Designing a minibinder for a transglycosylase

The binder covers a largely hydrophobic face of the first helix of a transglycosylase from Alphaproteobacteria, along with neighbouring helices and a loop near the end of the chain. It has 73 residues and uses three helices and their loops to do so. All structures and effects on binding here are computed, and none has been tested experimentally.

Target sequence: MGKVLAACIFMAAQTYGLPPAVLLGIYQIEAGRVGQEVGPNRNGSYDLGPMQINTIWVPELAAQWGVSAGTARHWLRDDPCTNVGVAAWILRTHLDETNDLSRAIAQYHSRTPHIGNGYKYRVIASMKKHGLVKTTR

Starting binder: MTNEEKFEKFMEELEKDFPEEYKLFVDILENGNWSVDLDGEQSEESKEKEKQINELIEKWEKKFGKKYDFFKP

The two are predicted to dock like this:
């Protein structure tokens, strides 16, 4: 992981009041590259960039940024720091809804419990493998 | 300026004018214990690192008269 991407992850976590370890865990599972498009998914969407952000978010991001959908998609796919910032914003949104970090991780991938929980356990397992989960006491 | 370019510029200026803070920043990024208690809040180590990063950003902002929104394109 390059220094700029690491800086973006850490500072996105701070900006959105999230543990950096969780964004790192999601990045480890998503394993996307700058400029990457993966898909189409069953609903016709694509997953973009390092954090594999789904294009379903593009209309809302375009509106927030005051740009075309094409420009928003381009930035999301090709600017790693925009990609990571959006990932953090998405995770914060789920954390605000659930007030439970573990459930927020699941919802980052899917609001369908059995699908989201499978993803959550993969993220947590990867975090444990890399020493990102603190042993209580 | 793209968000990536903001980070590149920040790190370049930090390395040049605040080399000890730059070393701290890179050390936190590469070697930091970022651990979290999933049933609770961030570790004390993680909280301290956030504080240290905020302090070096404030030094950079004061030196250059800048304040980037790092995540708003």
């Amino acid at each position: 992981m390059g220094k700029v991407l690491a800086a973006c992850i850490f500072m996105a976590a701070q900006t959105y009041g999230l543990p950096p370890a969780v964004l790192l865990g999601i990045y480890q599972i998503e394993a996307g590259r700058v400029g990457q498009e993966v898909g189409p998914n069953r609903n016709g969407s694509y997953d973009l960039g390092p954090m594999q952000i789904n294009t379903i978010w593009v209309p809302e991001l375009a509106a927030q940024w005051g740009v075309s959908a094409g420009t928003a998609r381009h930035w999301l796919r090709d600017d790693p720091c925009t990609n990571v910032g959006v990932a953090a914003w998405i995770l914060r949104t789920h954390l605000d809804e659930t007030n439970d970090l573990s459930r927020a991780i699941a919802q980052y991938h899917s609001r369908t419990p059995h699908i989201g929980n499978g993803y959550k356990y993969r993220v947590i397992a990867s975090m444990k493998k890399h020493g990102l989960v603190k042993t209580t006491r | 300026m793209t968000n990536e370019e903001k980070f590149e510029k920040f790190m370049e200026e930090l390395e040049k004018d605040f080399p000890e803070e730059y070393k701290l920043f890179v050390d936190i990024l590469e070697n930091g214990n970022w651990s979290v208690d999933l049933d609770g809040e961030q570790s004390e180590e993680s909280k301290e690192k956030e504080k240290q990063i905020n302090e070096l950003i404030e030094k950079w902002e004061k030196k250059f008269g800048k304040k980037y929104d790092f995540f708003k394109p």

Each round mutates the current lead, the best binder so far, and is compared with it.

Will P to L at position 73 let the binder engage the target more strongly?

Prediction: No, far less strongly. The binder's last residue trades target W75 for L61, Q64 and W89 while keeping W65. Meanwhile, helix 2 loses contacts with target K3, A6 and A7, which may outweigh the local gain. The starting design stays.

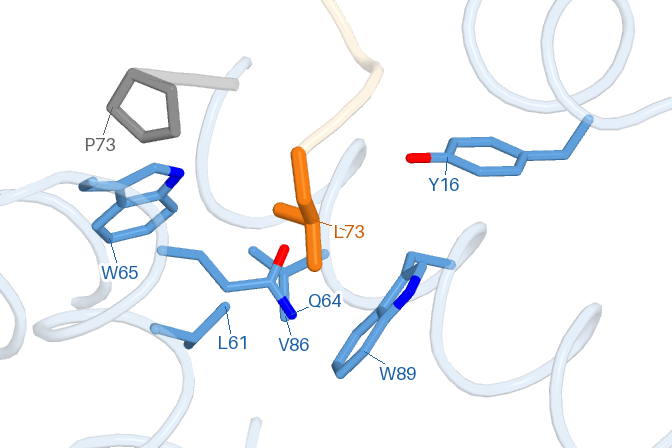
P to L at position 73 near target L61, Q64, W65 and W89, with the old binder laid onto the new pose, the old side chain gray, the new one orange and target residues blue. The close-ups each come from a single predicted structure, whose polar contacts are dashed; the description keeps to bonds found in a majority of the models.

With E to Y at position 4, F to E at 25 and E to K at 50, is the variant a stronger binder or a weaker one?

Prediction: A weaker one, and it is dropped. Binder Y4 adds packing against target V4 and C81, but E25 in helix 2 leaves target A7, and K50 in helix 3 leaves target Q14. Replacing a hydrophobic contact with a charge is one plausible cost.

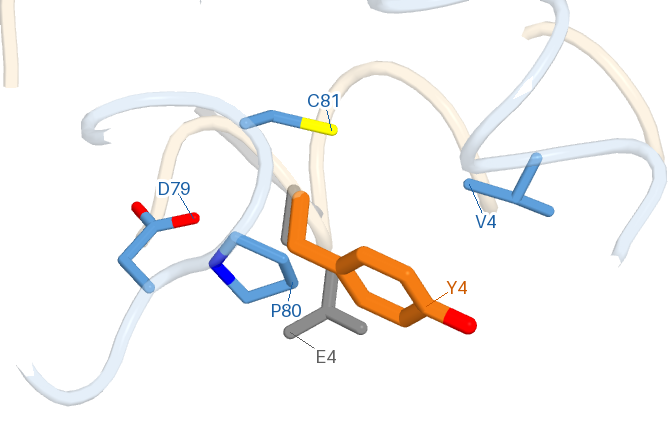
E to Y at position 4, with target V4, D79, P80 and C81.

How is binding affected by M to Q at position 11 and F to Y at both 70 and 71?

Prediction: Very negatively. In the lead, binder M11 rests on target K3 and V4, while the loop phenylalanines cover the patch around target M11. The discarded variant cannot be placed reliably. Each mutation adds polarity, which may suit these surfaces poorly.

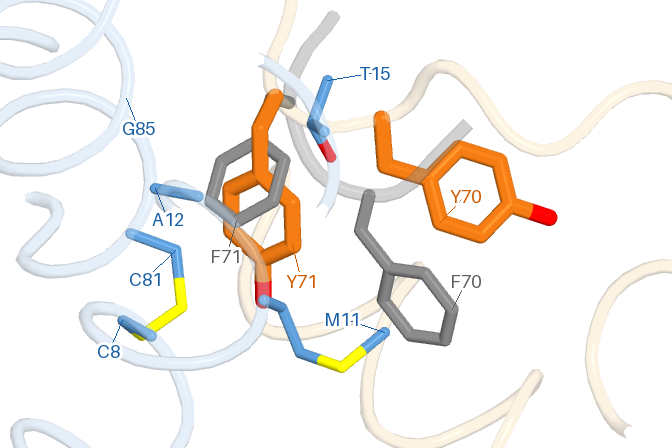
F to Y at positions 70 and 71, with target C8, M11, A12 and T15.

Does E to F at position 8 weaken or strengthen the binder's grip?

Prediction: It weakens it greatly, so glutamate stays. Either residue touches target V4 from helix 1. Elsewhere, some contacts form, but binder F7, F25 and V26 lose target C81, A7 and K3 respectively, suggesting that the bulky ring shifts how the helices sit.

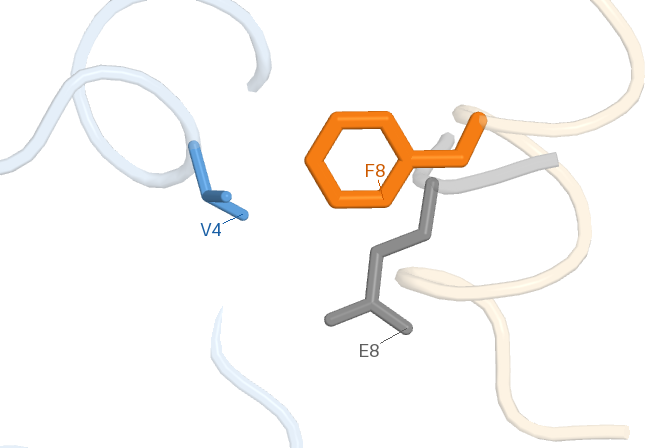
E to F at position 8, beside target V4.

True or false: with N to P at position 3, F to I at 7 and P to L at 73, the variant and the current lead bind about equally?

Prediction: False; the variant binds better and becomes the lead. In helix 1, P3 gives up hydrogen bonds to target D79 and T82 but lies against C81 and T82, while binder T2 now bonds to target D79. The smaller I7 keeps target C8, M11 and C81, and L73 touches target W65. That leucine fares badly alone, so its effect may depend on the accompanying mutations.

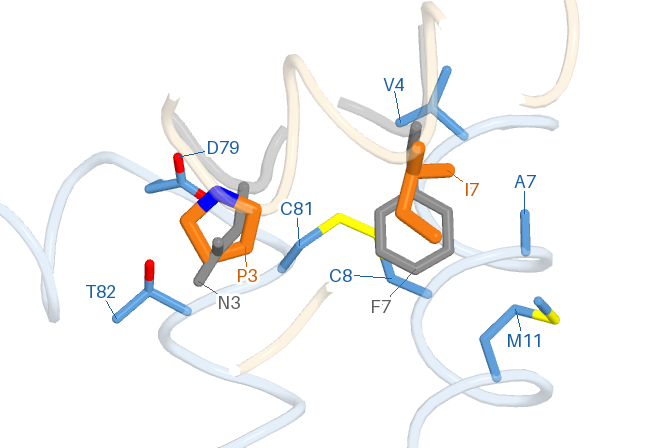
F to I at position 7 and N to P at 3, with target C8, M11, D79, C81 and T82.

Does combining F to Y at position 10, W to F at 34 and F to V at 71 favour binding or disfavour it?

Prediction: It strongly disfavours it, and the lead stands. No dependable bound arrangement emerges. In the lead, binder F10 meets target M11, W34 covers target F10, P20 and A21, and F71 spans the patch around target A12. Shrinking both loop aromatics may remove important packing.

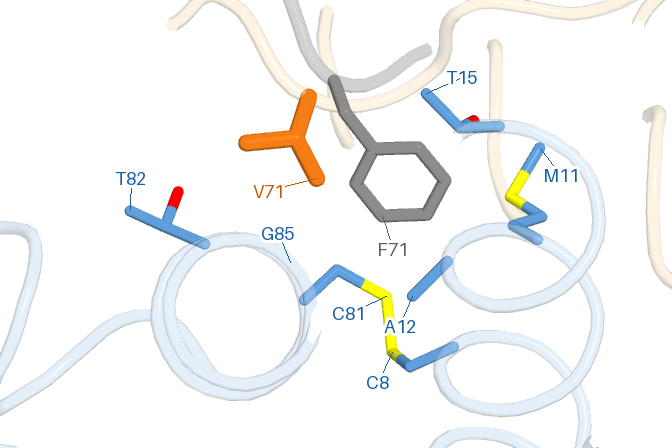
F to V at position 71, with target C8, M11, A12, C81 and G85.

Will L to H at position 29 make the binder hold the target more strongly?

Prediction: No, much less strongly, so leucine stays. From helix 2, it lies on target A6, A7 and F10, whereas the histidine variant has no clear placement. This nonpolar patch probably offers little to a polar ring that needs hydrogen-bond partners.

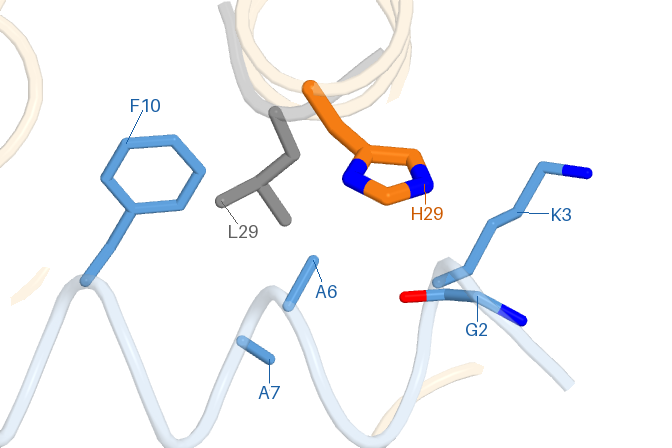
L to H at position 29, with target A6, A7 and F10.

Which better describes the variant with Y to L at position 68: stronger than the current lead, or weaker?

Prediction: Stronger, and it is carried forward. This loop residue loses hydrogen bonds to target T15 and the M11 backbone but still packs against M11. Binder F70 gains target C8, and W34 gains target L24. The smaller side chain may let its neighbours settle more closely.

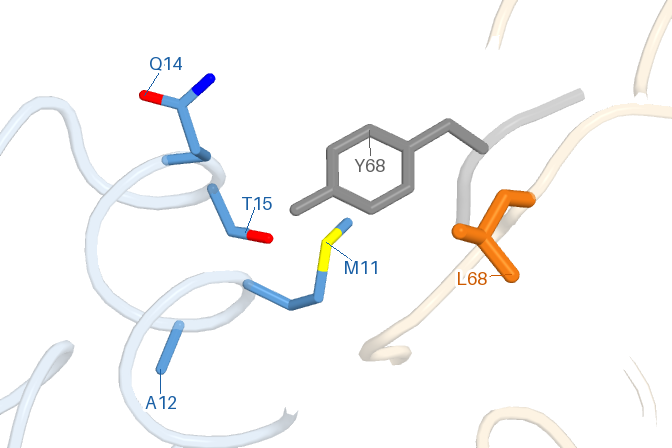
Y to L at position 68, with target M11, A12, Q14 and T15.

How does binding respond to I to L at position 53, L to I at 56 and F to P at 71?

Prediction: Positively, and all three are kept. In helix 3, position 53 still meets target F10, and 56 still has no stable contact. Binder F71, by now resting only on target G85, becomes a proline that grazes T15 and Y16. Binder F70 picks up target G85 and covers the patch that F71 originally held, which may explain why the second ring is dispensable.

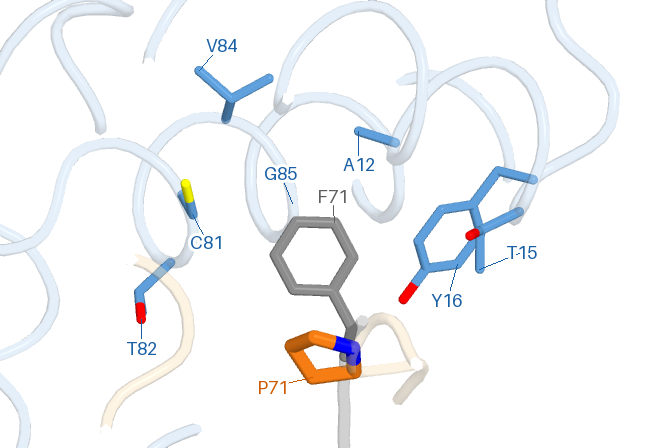
F to P at position 71, with target T15, Y16 and G85.

Is the grip weakened or strengthened by M to Y at position 11?

Prediction: Neither; it is essentially unchanged, and methionine stays. Where methionine touches target K3, tyrosine also bonds to its backbone and reaches V4 and A7. Binder I7 loses target C8, possibly offsetting these gains.

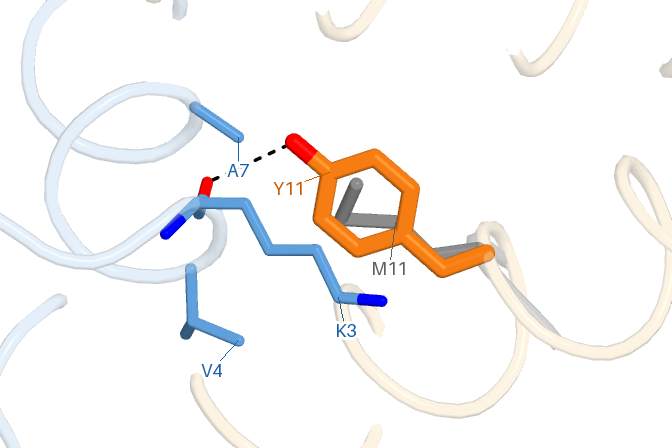
M to Y at position 11, with target K3, V4 and A7.

True or false: L to E at position 38 leaves binding about equal to the current lead's?

Prediction: True, about equal, so the lead is unchanged. The loop leucine only brushes target K128, V133 and K134, and glutamate rests against T135 instead. Such a peripheral position seems able to accept a charge.

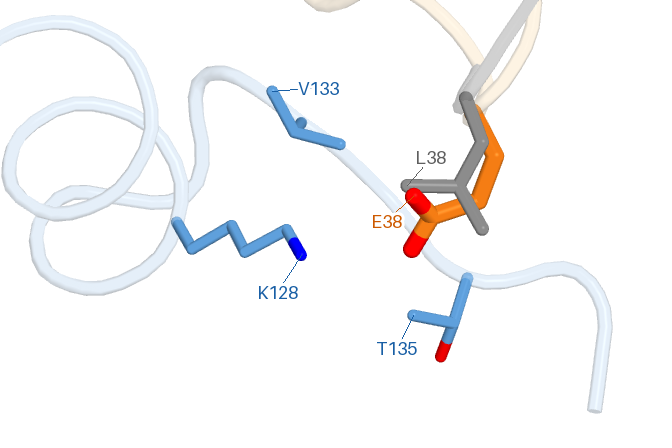
L to E at position 38, with target K128, V133 and T135.

Does I to M at position 7 favour binding or disfavour it?

Prediction: Neither, it seems, and isoleucine remains. The longer, flexible methionine keeps target V4 and C8 and adds A7 and M11, while the binder's own M11 loses target K3. Either hydrophobic side chain appears adequate here.

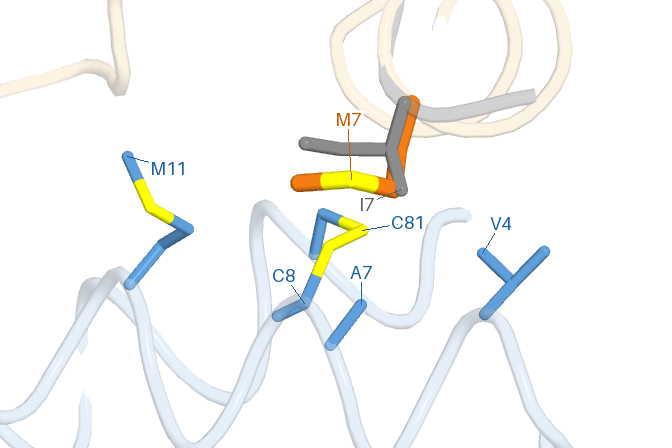
I to M at position 7, with target V4, A7, C8 and M11.

Will N to T at position 54 let the binder engage more strongly?

Prediction: No, about as strongly, and the mutation is not kept. Asparagine in helix 3 hydrogen-bonds to target Q14, while the shorter threonine only skims F10 and Q14. That bond may be worth little, or new packing elsewhere may compensate.

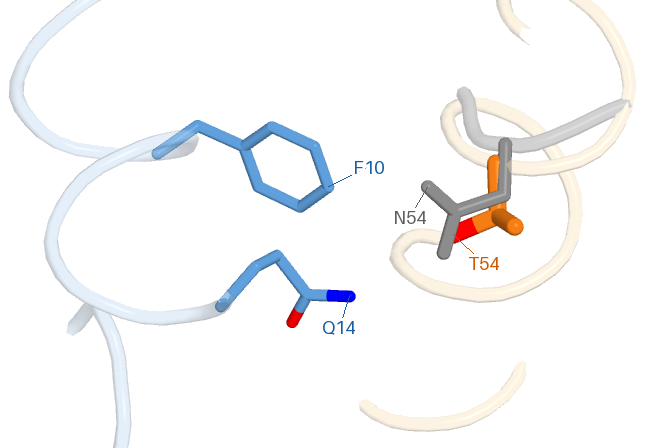
N to T at position 54, with target F10 and Q14.

Do P to A at position 3, E to K at 4 and L to D at 68 make a stronger binder or a weaker one?

Prediction: A weaker one, which is set aside. Binder A3 gains a backbone hydrogen bond to target D79, and K4 removes a negative charge near that aspartate. However, D68 loses target M11, and binder F70 loses target C8. Putting a charge beside this hydrophobic patch may cost more than helix 1 gains.

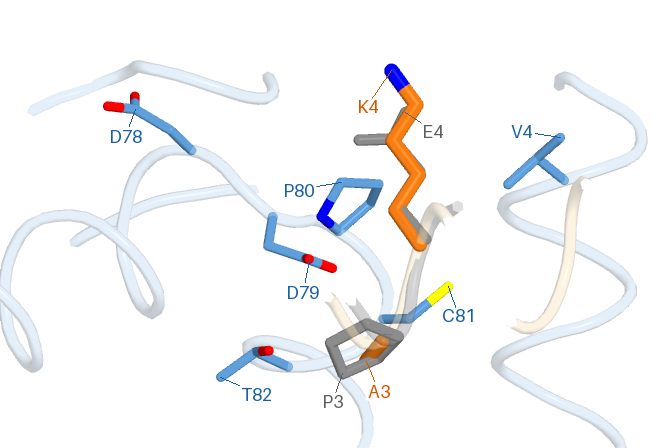
E to K at position 4 and P to A at 3, with target D79, P80 and C81.

How is binding affected by V to I at position 36, Q to P at 42 and L to A at 53?

Prediction: It isn't, really, and the lead holds. Binder I36 keeps its backbone bonds to target L132 and K134 and adds packing against V22, M127 and V133. Binder P42 still meets target P19, and A53 still meets target F10. The contacts do not explain why the extra packing brings no gain.

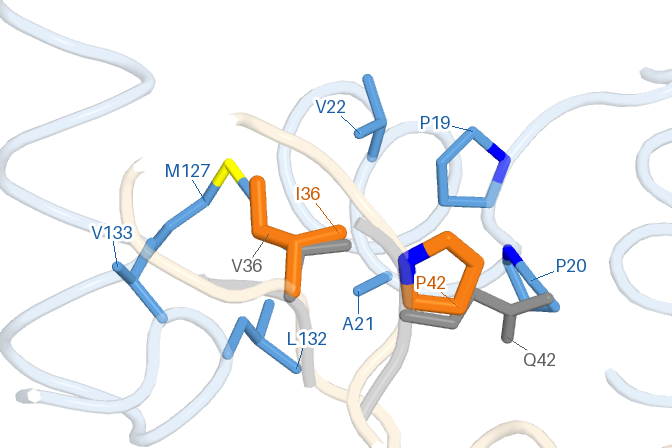
V to I at position 36 and Q to P at 42, with target P19, V22, M127 and V133.

Do M to A at position 11, L to F at 68 and F to M at 70 loosen or tighten the grip?

Prediction: They loosen it greatly and are rejected. Binder A11 no longer reaches target K3, F68 stays on target M11, and M70 keeps most of the phenylalanine's partners but loses target C8. Poorer filling of that patch is a plausible cause, though no mutation is isolated.

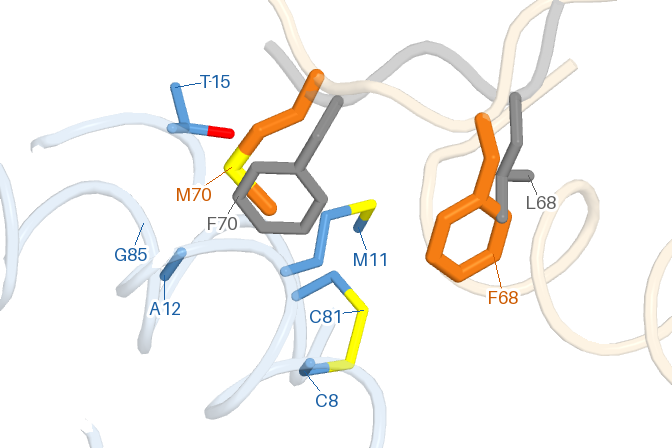
F to M at position 70 and L to F at 68, with target C8, M11, A12, T15, C81 and G85.

The best design overall comes from the ninth round and is predicted to bind far better than the start. It carries N to P at position 3, F to I at 7, I to L at 53, L to I at 56, Y to L at 68, F to P at 71 and P to L at 73.

Final binder: MTPEEKIEKFMEELEKDFPEEYKLFVDILENGNWSVDLDGEQSEESKEKEKQLNEIIEKWEKKFGKKLDFPKL

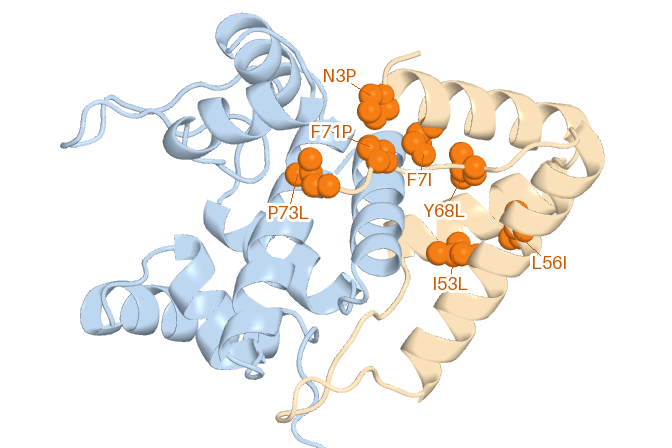
The final complex, with the target pale blue, the binder pale orange and side chains that differ from the start as orange spheres.

What does this target want from a binder? The predictions favour well-fitted hydrophobic side chains along its first helix: isoleucine or methionine at binder position 7 against target V4 and C8, leucine at 29 on target A6 and A7, and leucine at 68 on target M11. The favoured designs also keep W34 on target F10 and P20 and a phenylalanine, finally F70, over target C8, A12, C81 and G85, although these aromatics change only alongside other mutations. At the edges, binder T2 and E4 hydrogen-bond to target D79, V36 pairs its backbone with target L132 and K134, and L73 lies against target W65 and W89.

The predictions argue against histidine at 29, phenylalanine at 8 and, less certainly, a charge at 68 or smaller replacements for the aromatic anchors. Positions 38 and 54 tolerate the substitutions tried. Extra contacts alone do not reliably improve predicted binding, and a hydrogen bond can be worth giving up for a better hydrophobic fit.